# Designing a nanobody against a Chitinophaga immunity protein

The target is an Immunity protein 40 domain-containing protein from Chitinophaga.

Target sequence: MKLVGFIKELDNYDWASPLCNELGEESNAEELVNNIISYLEKGKLILGWMGYFVDLRTQDPIAPHAFLTDGVWVWPSYYLYYLKMYPQYKLDNSFINYLREKNFVIGEILNEDAILNEFIEKLKN

Starting nanobody, numbered sequentially along the chain: EVQLVESGGGVVQPGGSLRLSCVASRIKDRYDWRAWYRQTPGNQRDWLATIFHYYFDIYADSVKGRFTVSRDNAKNTVYLQMNSLRPEDTALYYCRDLYSRYWGQGTLVTVSS

Backbone model:
């Protein structure tokens, strides 16, 4: 399983990067961002609990404490928000190439239990 | 320029219900991250709930189970359904657009016997 959209200040995982490292110099094309968000919103919830994530600049609650998958990648619920709110948010080339190969169409997700187990093992590190 | 108009406030007895509305103008072609806050005299605005398009909504502990958010995308309107109202819920209620960070002017809710 592959990971995308994690921000260290929000999830506090050792393998996640700080927000400042996830911002580039150029804005993303709006059409591309909208296609990514439309794909991500169709993800299947694999893990959630009480609480919420915030906008790091305002501290406003902006997303439930949840993680989603398409059967290959896992992303946090707040990824959609940061993609939209921060136009300079760096896009992961491996993820974008993967989405383009699928024409931004999410397939049937049959392996969610296996993805959850792999994700839980990642969280322990 | 984003404009937010709250409505539906009024006077209600304890245990009663009200539904607040937040109509947004000039918000087009973007995700609708709207939230409800309230303010009592002499205090800061308290967050109550945030509504999402695709995930479950989030609530402050003080209102969880009593308040529910919903939306009507065709009318660009977000609602706050308030049930089992208590005198402590008396406040000025605000809608906020989290993307633009604009506030509405507020709608007054008074819960009194």
């Amino acid at each position: 399983m592959k990971l995308v959209g994690f921000i260290k200040e929000l999830d506090n995982y050792d393998w996640a990067s700080p927000l400042c490292n996830e911002l580039g110099e150029e804005s993303n094309a709006e059409e591309l961002v909208n296609n990514i968000i439309s794909y991500l919103e169709k993800g299947k919830l694999i893990l959630g609990w009480m609480g919420y994530f915030v906008d790091l600049r305002t501290q406003d609650p902006i997303a439930p404490h949840a993680f989603l998958t398409d059967g290959v990648w896992v992303w946090p619920s707040y990824y959609l928000y940061y993609l939209k709110m921060y136009p300079q948010y760096k896009l992961d080339n491996s993820f974008i190439n993967y989405l383009r190969e699928k024409n931004f169409v999410i397939g049937e997700i049959l392996n969610e239990d296996a993805i959850l187990n792999e994700f839980i093992e990642k969280l322990k590190n | 320029e984003v404009q937010l108009v709250e409505s539906g406030g009024g006077v209600v007895q304890p245990g009663g219900s009200l539904r607040l509305s937040c109509v947004a103008s000039r918000i087009k072609d973007r995700y609708d991250w709207r939230a409800w806050y309230r303010q009592t005299p002499g205090n800061q605005r308290d967050w109550l709930a945030t509504i999402f398009h695709y995930y479950f909504d989030i609530y402050a502990d003080s209102v969880k189970g009593r308040f529910t958010v919903s939306r009507d995308n065709a009318k660009n309107t977000v609602y706050l359904q308030m049930n089992s109202l208590r005198p402590e819920d008396t406040a000025l209620y605000y809608c906020r657009d989290l993307y633009s960070r604009y506030w509405g002017q507020g709608t007054l809710v008074t819960v009194s016997s």

All structures and binding effects here are computational predictions, with no experimental measurement behind them.

## Phe52→Lys

What happens when lysine replaces phenylalanine in the binder's CDR2?

Prediction: The variant is expected to be a much weaker binder, and no reliable pose emerges. Phe52 rests against the target's Ile62, Ala63 and Pro64, a nonpolar stretch that probably cannot compensate for burying a charge.

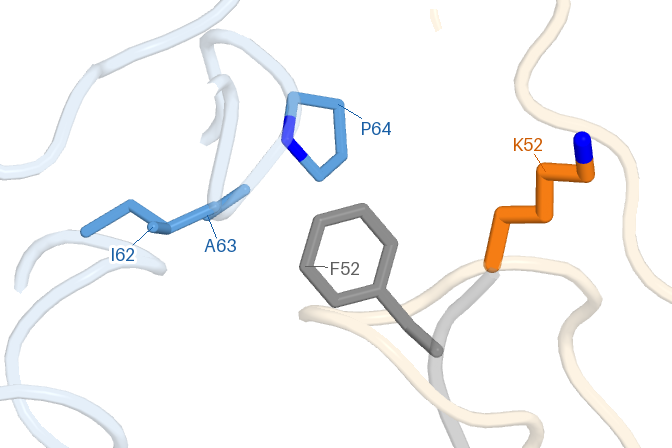
Phe52→Lys beside target Ile62, Ala63 and Pro64, with the old side chain gray, the new one orange and target residues blue. Only one of the repeated predictions is pictured each time, with dashes for its possible hydrogen bonds; only those that persist from model to model count as bonds in the text.

## Tyr99→Ile

How does a branched aliphatic residue compare with tyrosine in CDR3?

Prediction: The modelled interface improves, and this becomes the working design. Ile99 keeps the tyrosine's contacts with target Lys84 and Met85 and adds Tyr81, while binder Tyr31 gains target Ser38. The compact hydrophobic group may fit this helical surface more closely.

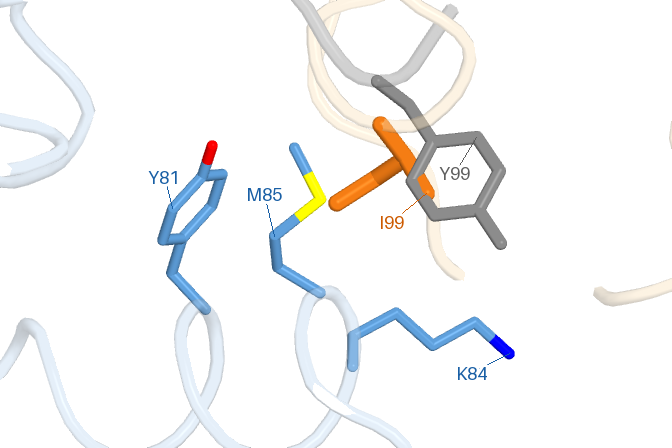
Tyr99→Ile with target Tyr81, Lys84 and Met85.

## Arg30→Gln and Tyr54→Phe

What follows from removing a CDR1 charge and a CDR2 hydroxyl together?

Prediction: The pair is computed to be roughly neutral and is not kept. Arg30 hydrogen-bonds to target Ser38, whereas Gln30 only grazes Asn34. Phe54 preserves the packing against target Glu41 and Leu80, suggesting that the ring matters more than its hydroxyl here.

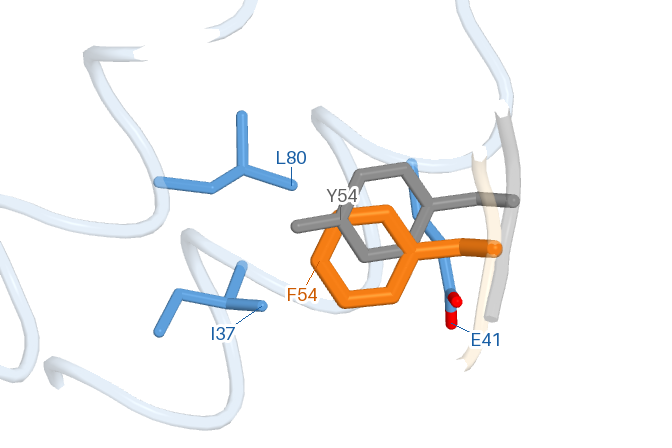
Tyr54→Phe with target Ile37, Glu41 and Leu80.

## Trp33→Tyr

Does the choice of aromatic ring matter at this CDR1 position?

Prediction: The modelled interface deteriorates, so Trp33 stays. Tryptophan hydrogen-bonds to the backbone of target Ile62 and lies against Leu80, Tyr81 and Lys84. Tyrosine retains only Tyr81, apparently unable to span both surfaces as the larger indole does.

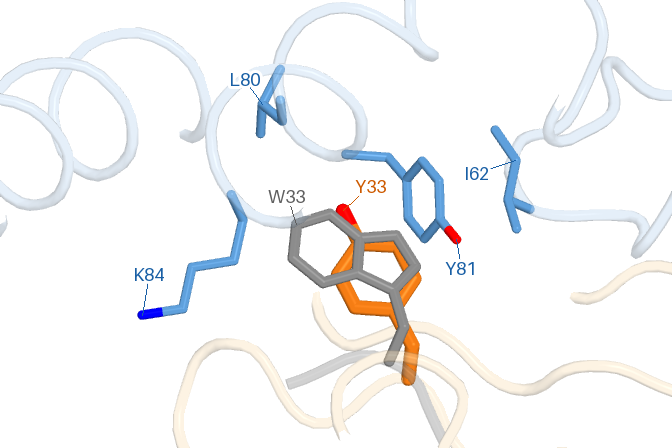
Trp33→Tyr with target Ile62, Leu80, Tyr81 and Lys84.

## Tyr55→Gly

What is the effect of removing this CDR2 side chain?

Prediction: The substitution is computed to be unfavorable and is dropped. Tyr55 only brushes target Leu68 in the working design, and glycine makes no lasting contact. So small a loss hardly explains the result, though glycine may also loosen the loop.

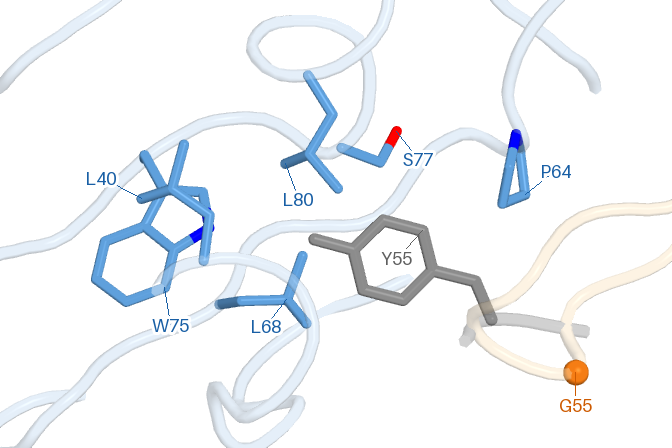
Tyr55→Gly near target Pro64, Leu68, Ser77 and Leu80.

## Leu98→Val

How does the design respond to a shorter side chain in CDR3?

Prediction: The variant is expected to bind about as well, and Leu98 remains. The pose shifts, with residue 98 moving from target Asp60 to Ile62. Binder Tyr31 trades target Ile37 and Ser38 for Leu68 and Leu80, and binder Asp29 loses its salt bridge to target Lys84. Gains and losses seem to cancel.

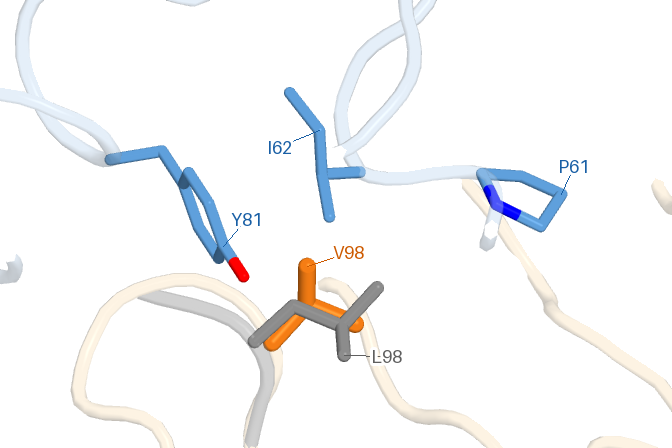
Leu98→Val with target Pro61, Ile62 and Tyr81, the old binder laid onto the new pose.

## Thr50→Asp

What does a carboxylate do in place of this CDR2 hydroxyl?

Prediction: The modelled interface deteriorates sharply, leaving no dependable pose. Thr50 hydrogen-bonds to the backbone of target Pro61. Proline's backbone can only accept such a bond, and a charged aspartate cannot donate one, which may explain the loss.

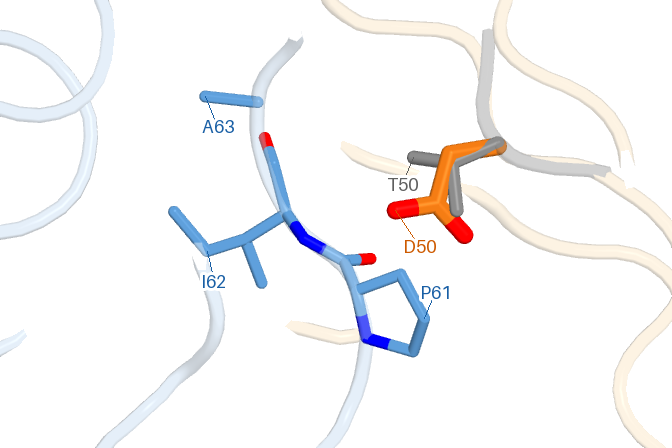
Thr50→Asp laid onto the earlier pose, with target Pro61, Ile62 and Ala63.

## Tyr31→Trp

How does a larger aromatic residue fare here in CDR1?

Prediction: The modelled interface is essentially unchanged, and Tyr31 is retained. Both residues lie along target Asn34, Ile37 and Ser38 and hydrogen-bond to Glu41. The extra bulk finds no new partner.

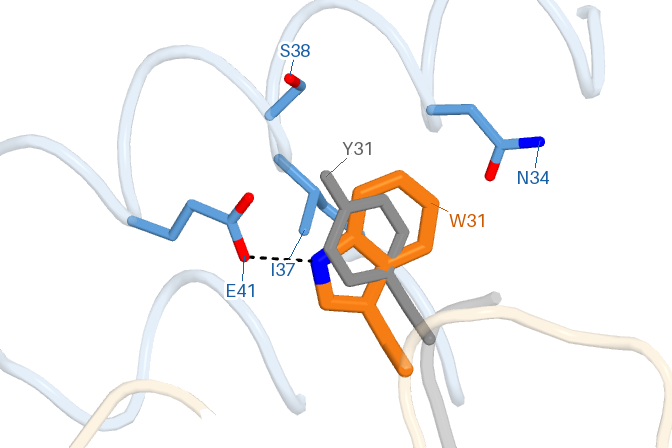
Tyr31→Trp with target Asn34, Ile37, Ser38 and Glu41.

## Ile58→Glu

What happens when this CDR2 position becomes acidic?

Prediction: A much weaker binder is expected, with no trustworthy pose. Ile58 nestles against target Tyr52, Pro61, Ala63 and Pro64. A carboxylate would probably shed water there without finding a compensating partner.

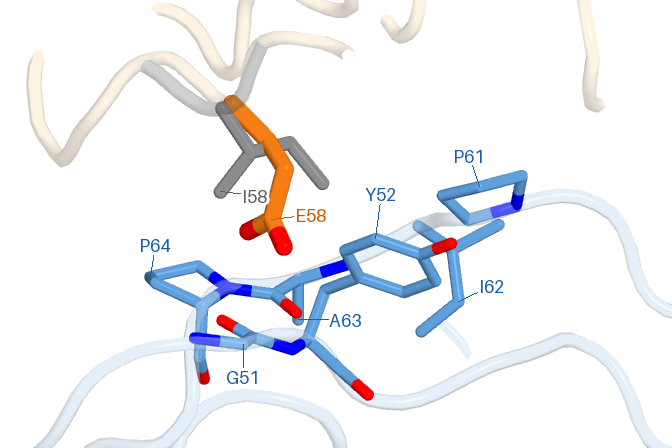
Ile58→Glu laid onto the earlier pose, near target Tyr52, Pro61, Ala63 and Pro64.

## Asp32→Ser and Tyr55→Leu

What comes of pairing serine in CDR1 with leucine in CDR2?

Prediction: This variant is expected to be a stronger binder and becomes the working design. Leu55 packs against target Pro64 and Leu68, where tyrosine only skimmed Leu68, and binder Tyr54 also reaches Leu68. Neither residue at binder position 32 holds a target contact. Better hydrophobic packing is a plausible cause, but neither substitution is tested alone.

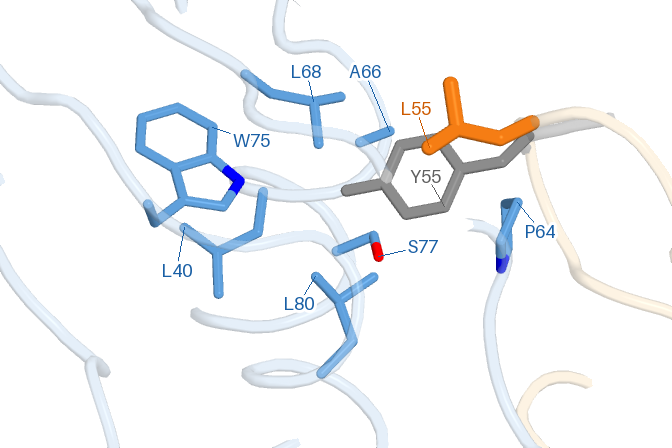
Tyr55→Leu near target Pro64, Ala66, Leu68 and Ser77.

## Ile58→Tyr

How does an aromatic side chain behave at position 58?

Prediction: The substitution is computed to be strongly unfavorable, so Ile58 stays. Tyrosine keeps the old contacts and adds backbone hydrogen bonds to target Ile62 and Ala63. However, binder Thr50 loses its bond to target Pro61, and binder Tyr54 loses target Glu41 and Leu68. The ring may gain its contacts by displacing the rest of CDR2.

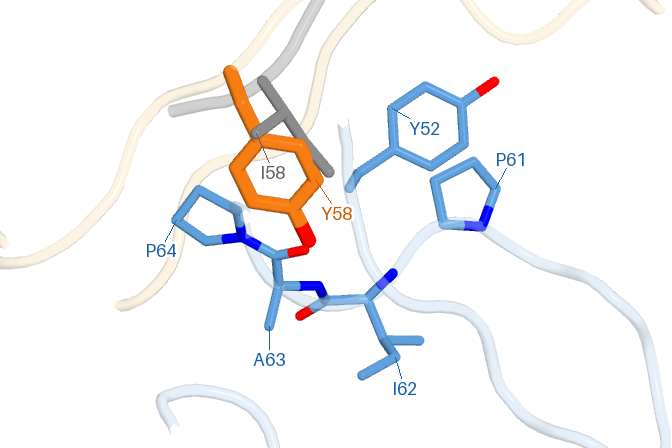
Ile58→Tyr with target Tyr52 and Pro61 through Pro64.

## Ile58→Leu and Leu98→Ile

What does exchanging isomers in CDR2 and CDR3 do?

Prediction: The modelled interface deteriorates greatly, and both substitutions are discarded. Leu58 touches the same target residues as isoleucine, while residue 98 moves from target Asp60 to Ile62 and Tyr81. Binder Tyr31 and Tyr54 lose target Ser38 and Leu68, respectively. These contacts do not explain so large an effect, and the two substitutions cannot be separated.

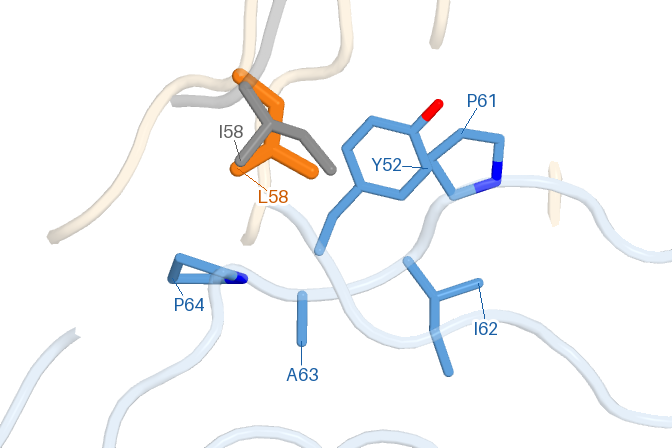
Ile58→Leu with target Tyr52 and Pro61 through Pro64.

## Arg34→Met

Does replacing this CDR1 charge make a difference?

Prediction: The change is computed to be about neutral and is not carried forward. Neither side chain makes steady contact with the target, consistent with a position outside the interface.

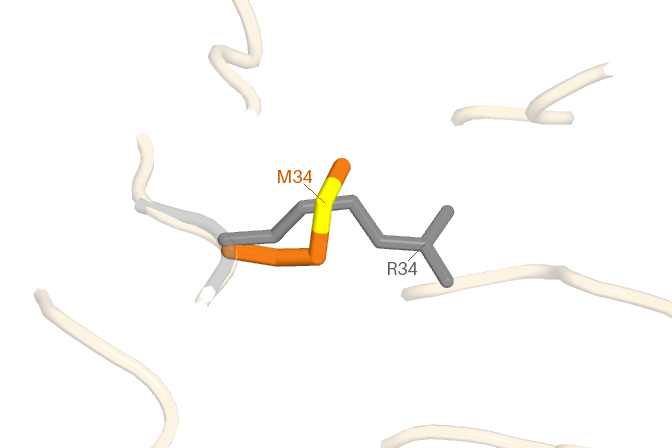
Arg34→Met, with no target residue close enough to be drawn.

## Phe52→Met

How does a flexible, uncharged side chain compare with the ring at position 52?

Prediction: The substitution is computed to be favorable and joins the working design. Met52 keeps target Ala63 and Pro64 but gives up Ser77. Elsewhere, binder Thr50 gains target Ile62, binder His53 gains Glu41, and binder Tyr31 bonds to the Asn34 backbone, although binder Tyr54 loses Leu68. Methionine may let its neighbors settle while remaining nonpolar, unlike lysine.

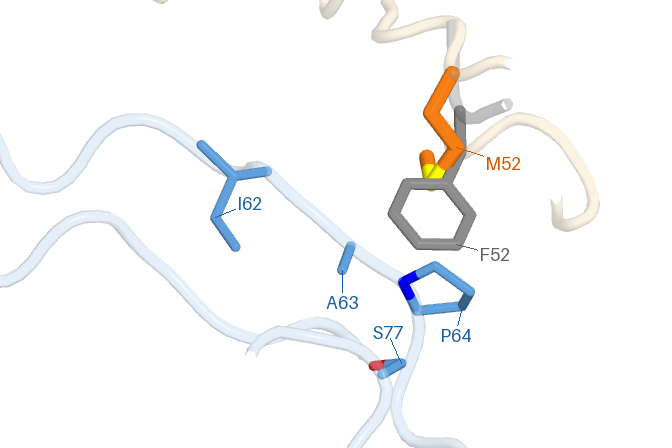
Phe52→Met with target Ile62, Ala63, Pro64 and Ser77.

## Asp29→Ser and Tyr54→Asp

What results from removing an acid in CDR1 and adding one in CDR2?

Prediction: The variant is expected to be a weaker binder and is set aside. Ser29 avoids a like charge at target Glu30 but trades the salt bridge with Lys84 for a hydrogen bond. Asp54 loses the tyrosine's packing on target Glu41 and Leu80 and its bond to the Ser77 backbone. Repulsion from Glu41 may contribute, though either substitution could be responsible.

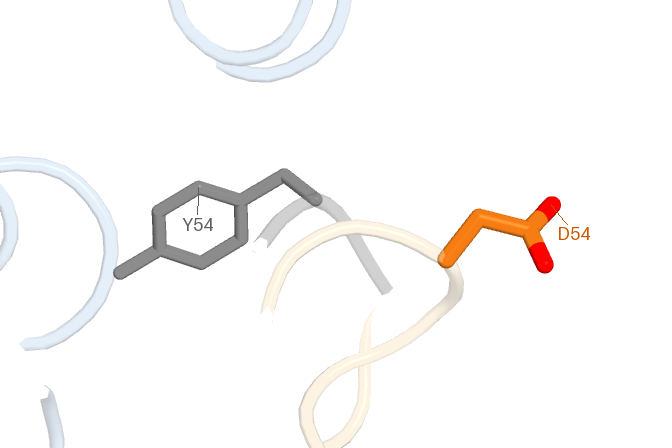
Tyr54→Asp, the old binder laid onto the new pose, with no target residue close enough to be drawn.

## Tyr31→Trp and Leu55→Phe

What happens when side chains in both CDR1 and CDR2 grow?

Prediction: The modelled interface deteriorates, so neither is kept. Trp31 hydrogen-bonds to target Glu41 instead of Asn34 and Ser38, and Phe55 adds target Leu45 and Ala66. Meanwhile, binder Thr50, His53 and Arg101 lose their packing on target Ile62, Glu41 and Met85, respectively. Trp31 alone was neutral in an earlier design, which hints at crowding by Phe55 without establishing it.

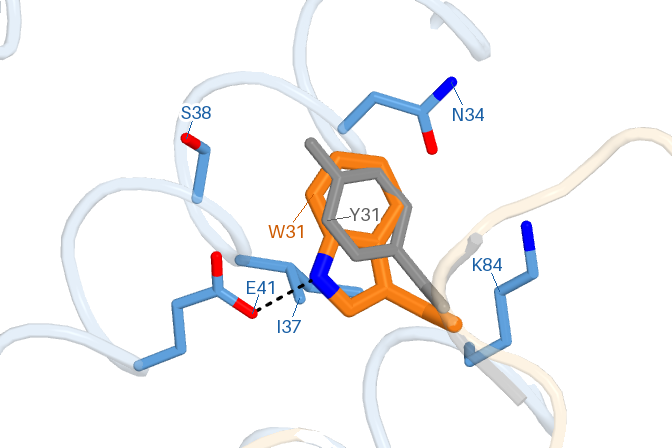
Tyr31→Trp with target Asn34, Ile37, Ser38, Glu41 and Lys84.

## Ile58→Gln

How does a polar but uncharged residue fare at position 58?

Prediction: A far weaker binder is expected, and its pose is uncertain. Glutamine puts an amide where isoleucine meets target Tyr52, Pro61, Ala63 and Pro64. Together with the other variants here, this suggests that the site needs both nonpolar character and a particular shape.

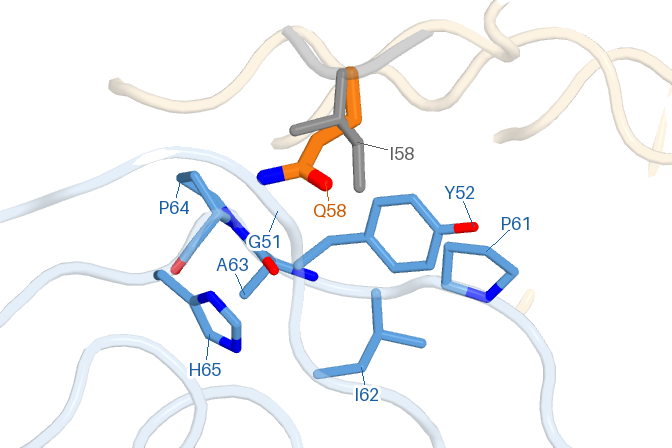
Ile58→Gln laid onto the earlier pose, near target Tyr52, Pro61, Ala63 and Pro64.

## Asp29→Ser and Thr50→Tyr

What is the combined effect of a smaller CDR1 residue and a larger CDR2 residue?

Prediction: The pair is computed to be highly unfavorable, yielding no credible pose. Asp29 had supplied a salt bridge to target Lys84, and Thr50 had bonded to target Pro61 and packed against Ile62. Tyrosine may be too bulky for that space, but its effect is not isolated.

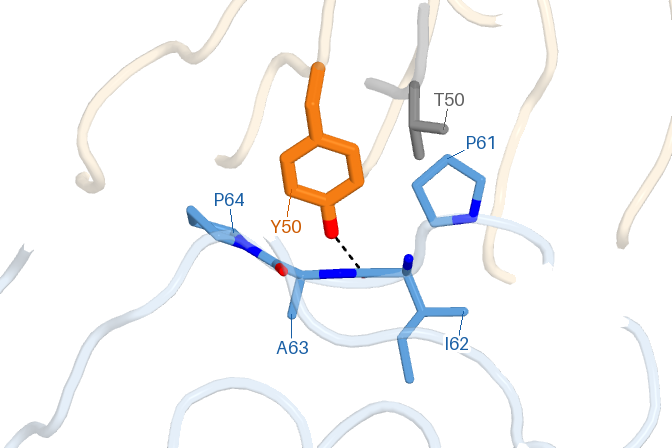
Thr50→Tyr with target Pro61 through Pro64.

## Arg96→Pro

What does proline do at the base of CDR3?

Prediction: The modelled interface deteriorates severely, and no convincing pose remains. Arg96 forms a salt bridge with target Asp60. Proline removes that charge and may also distort the binder's backbone.

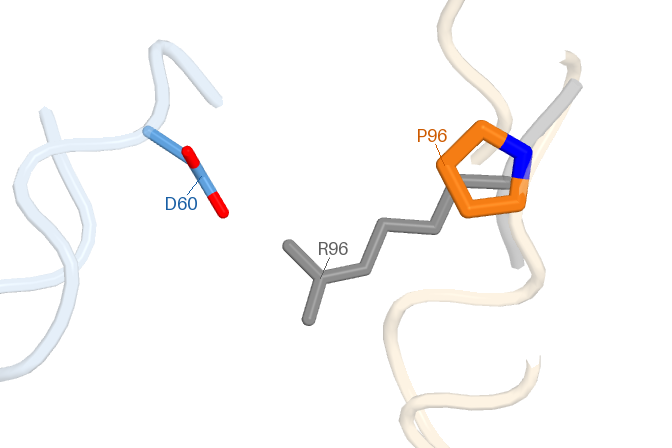
Arg96→Pro laid onto the earlier pose, with target Asp60.

## What the predictions favor

The best design carries Asp32→Ser, Phe52→Met, Tyr55→Leu and Tyr99→Ile. It has a confidently modelled interface and is expected to be a much stronger binder than the starting nanobody.

Final sequence: EVQLVESGGGVVQPGGSLRLSCVASRIKDRYSWRAWYRQTPGNQRDWLATIMHYLFDIYADSVKGRFTVSRDNAKNTVYLQMNSLRPEDTALYYCRDLISRYWGQGTLVTVSS

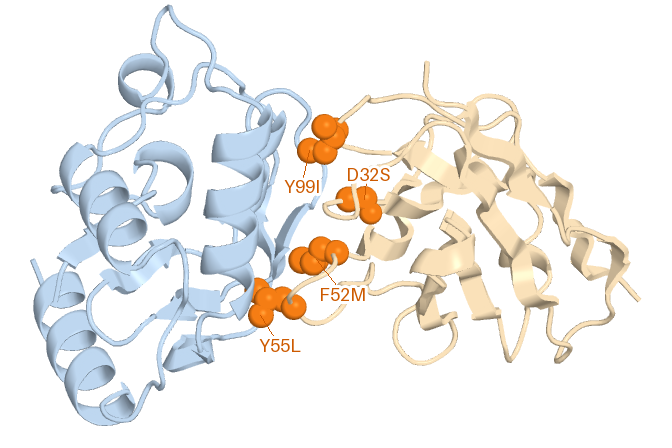
The final complex, with the target pale blue, the binder pale orange and side chains that differ from the start as orange spheres.

The predictions favor closely fitted nonpolar side chains around the target's Pro61 to Pro64 stretch and nearby Tyr52 and Leu68. The binder supplies Ile58, Met52 and Leu55 there, supported by Trp47 and Phe56. On the target helix bearing Tyr81, Lys84 and Met85, they favor the binder's broad Trp33 and compact Ile99. Aromatic residues suit binder positions 31 and 54, near target Ile37 and Leu80, respectively.

Polar anchors appear worth preserving: binder Thr50 and Trp33 donate hydrogen bonds to the target backbone, and binder Arg96 pairs with target Asp60. The predictions argue against charge at binder positions 50, 52 and 58, glycine at 55, proline at 96, and any tested replacement of Ile58. They also discourage bulk that adds local contacts at the expense of neighboring ones.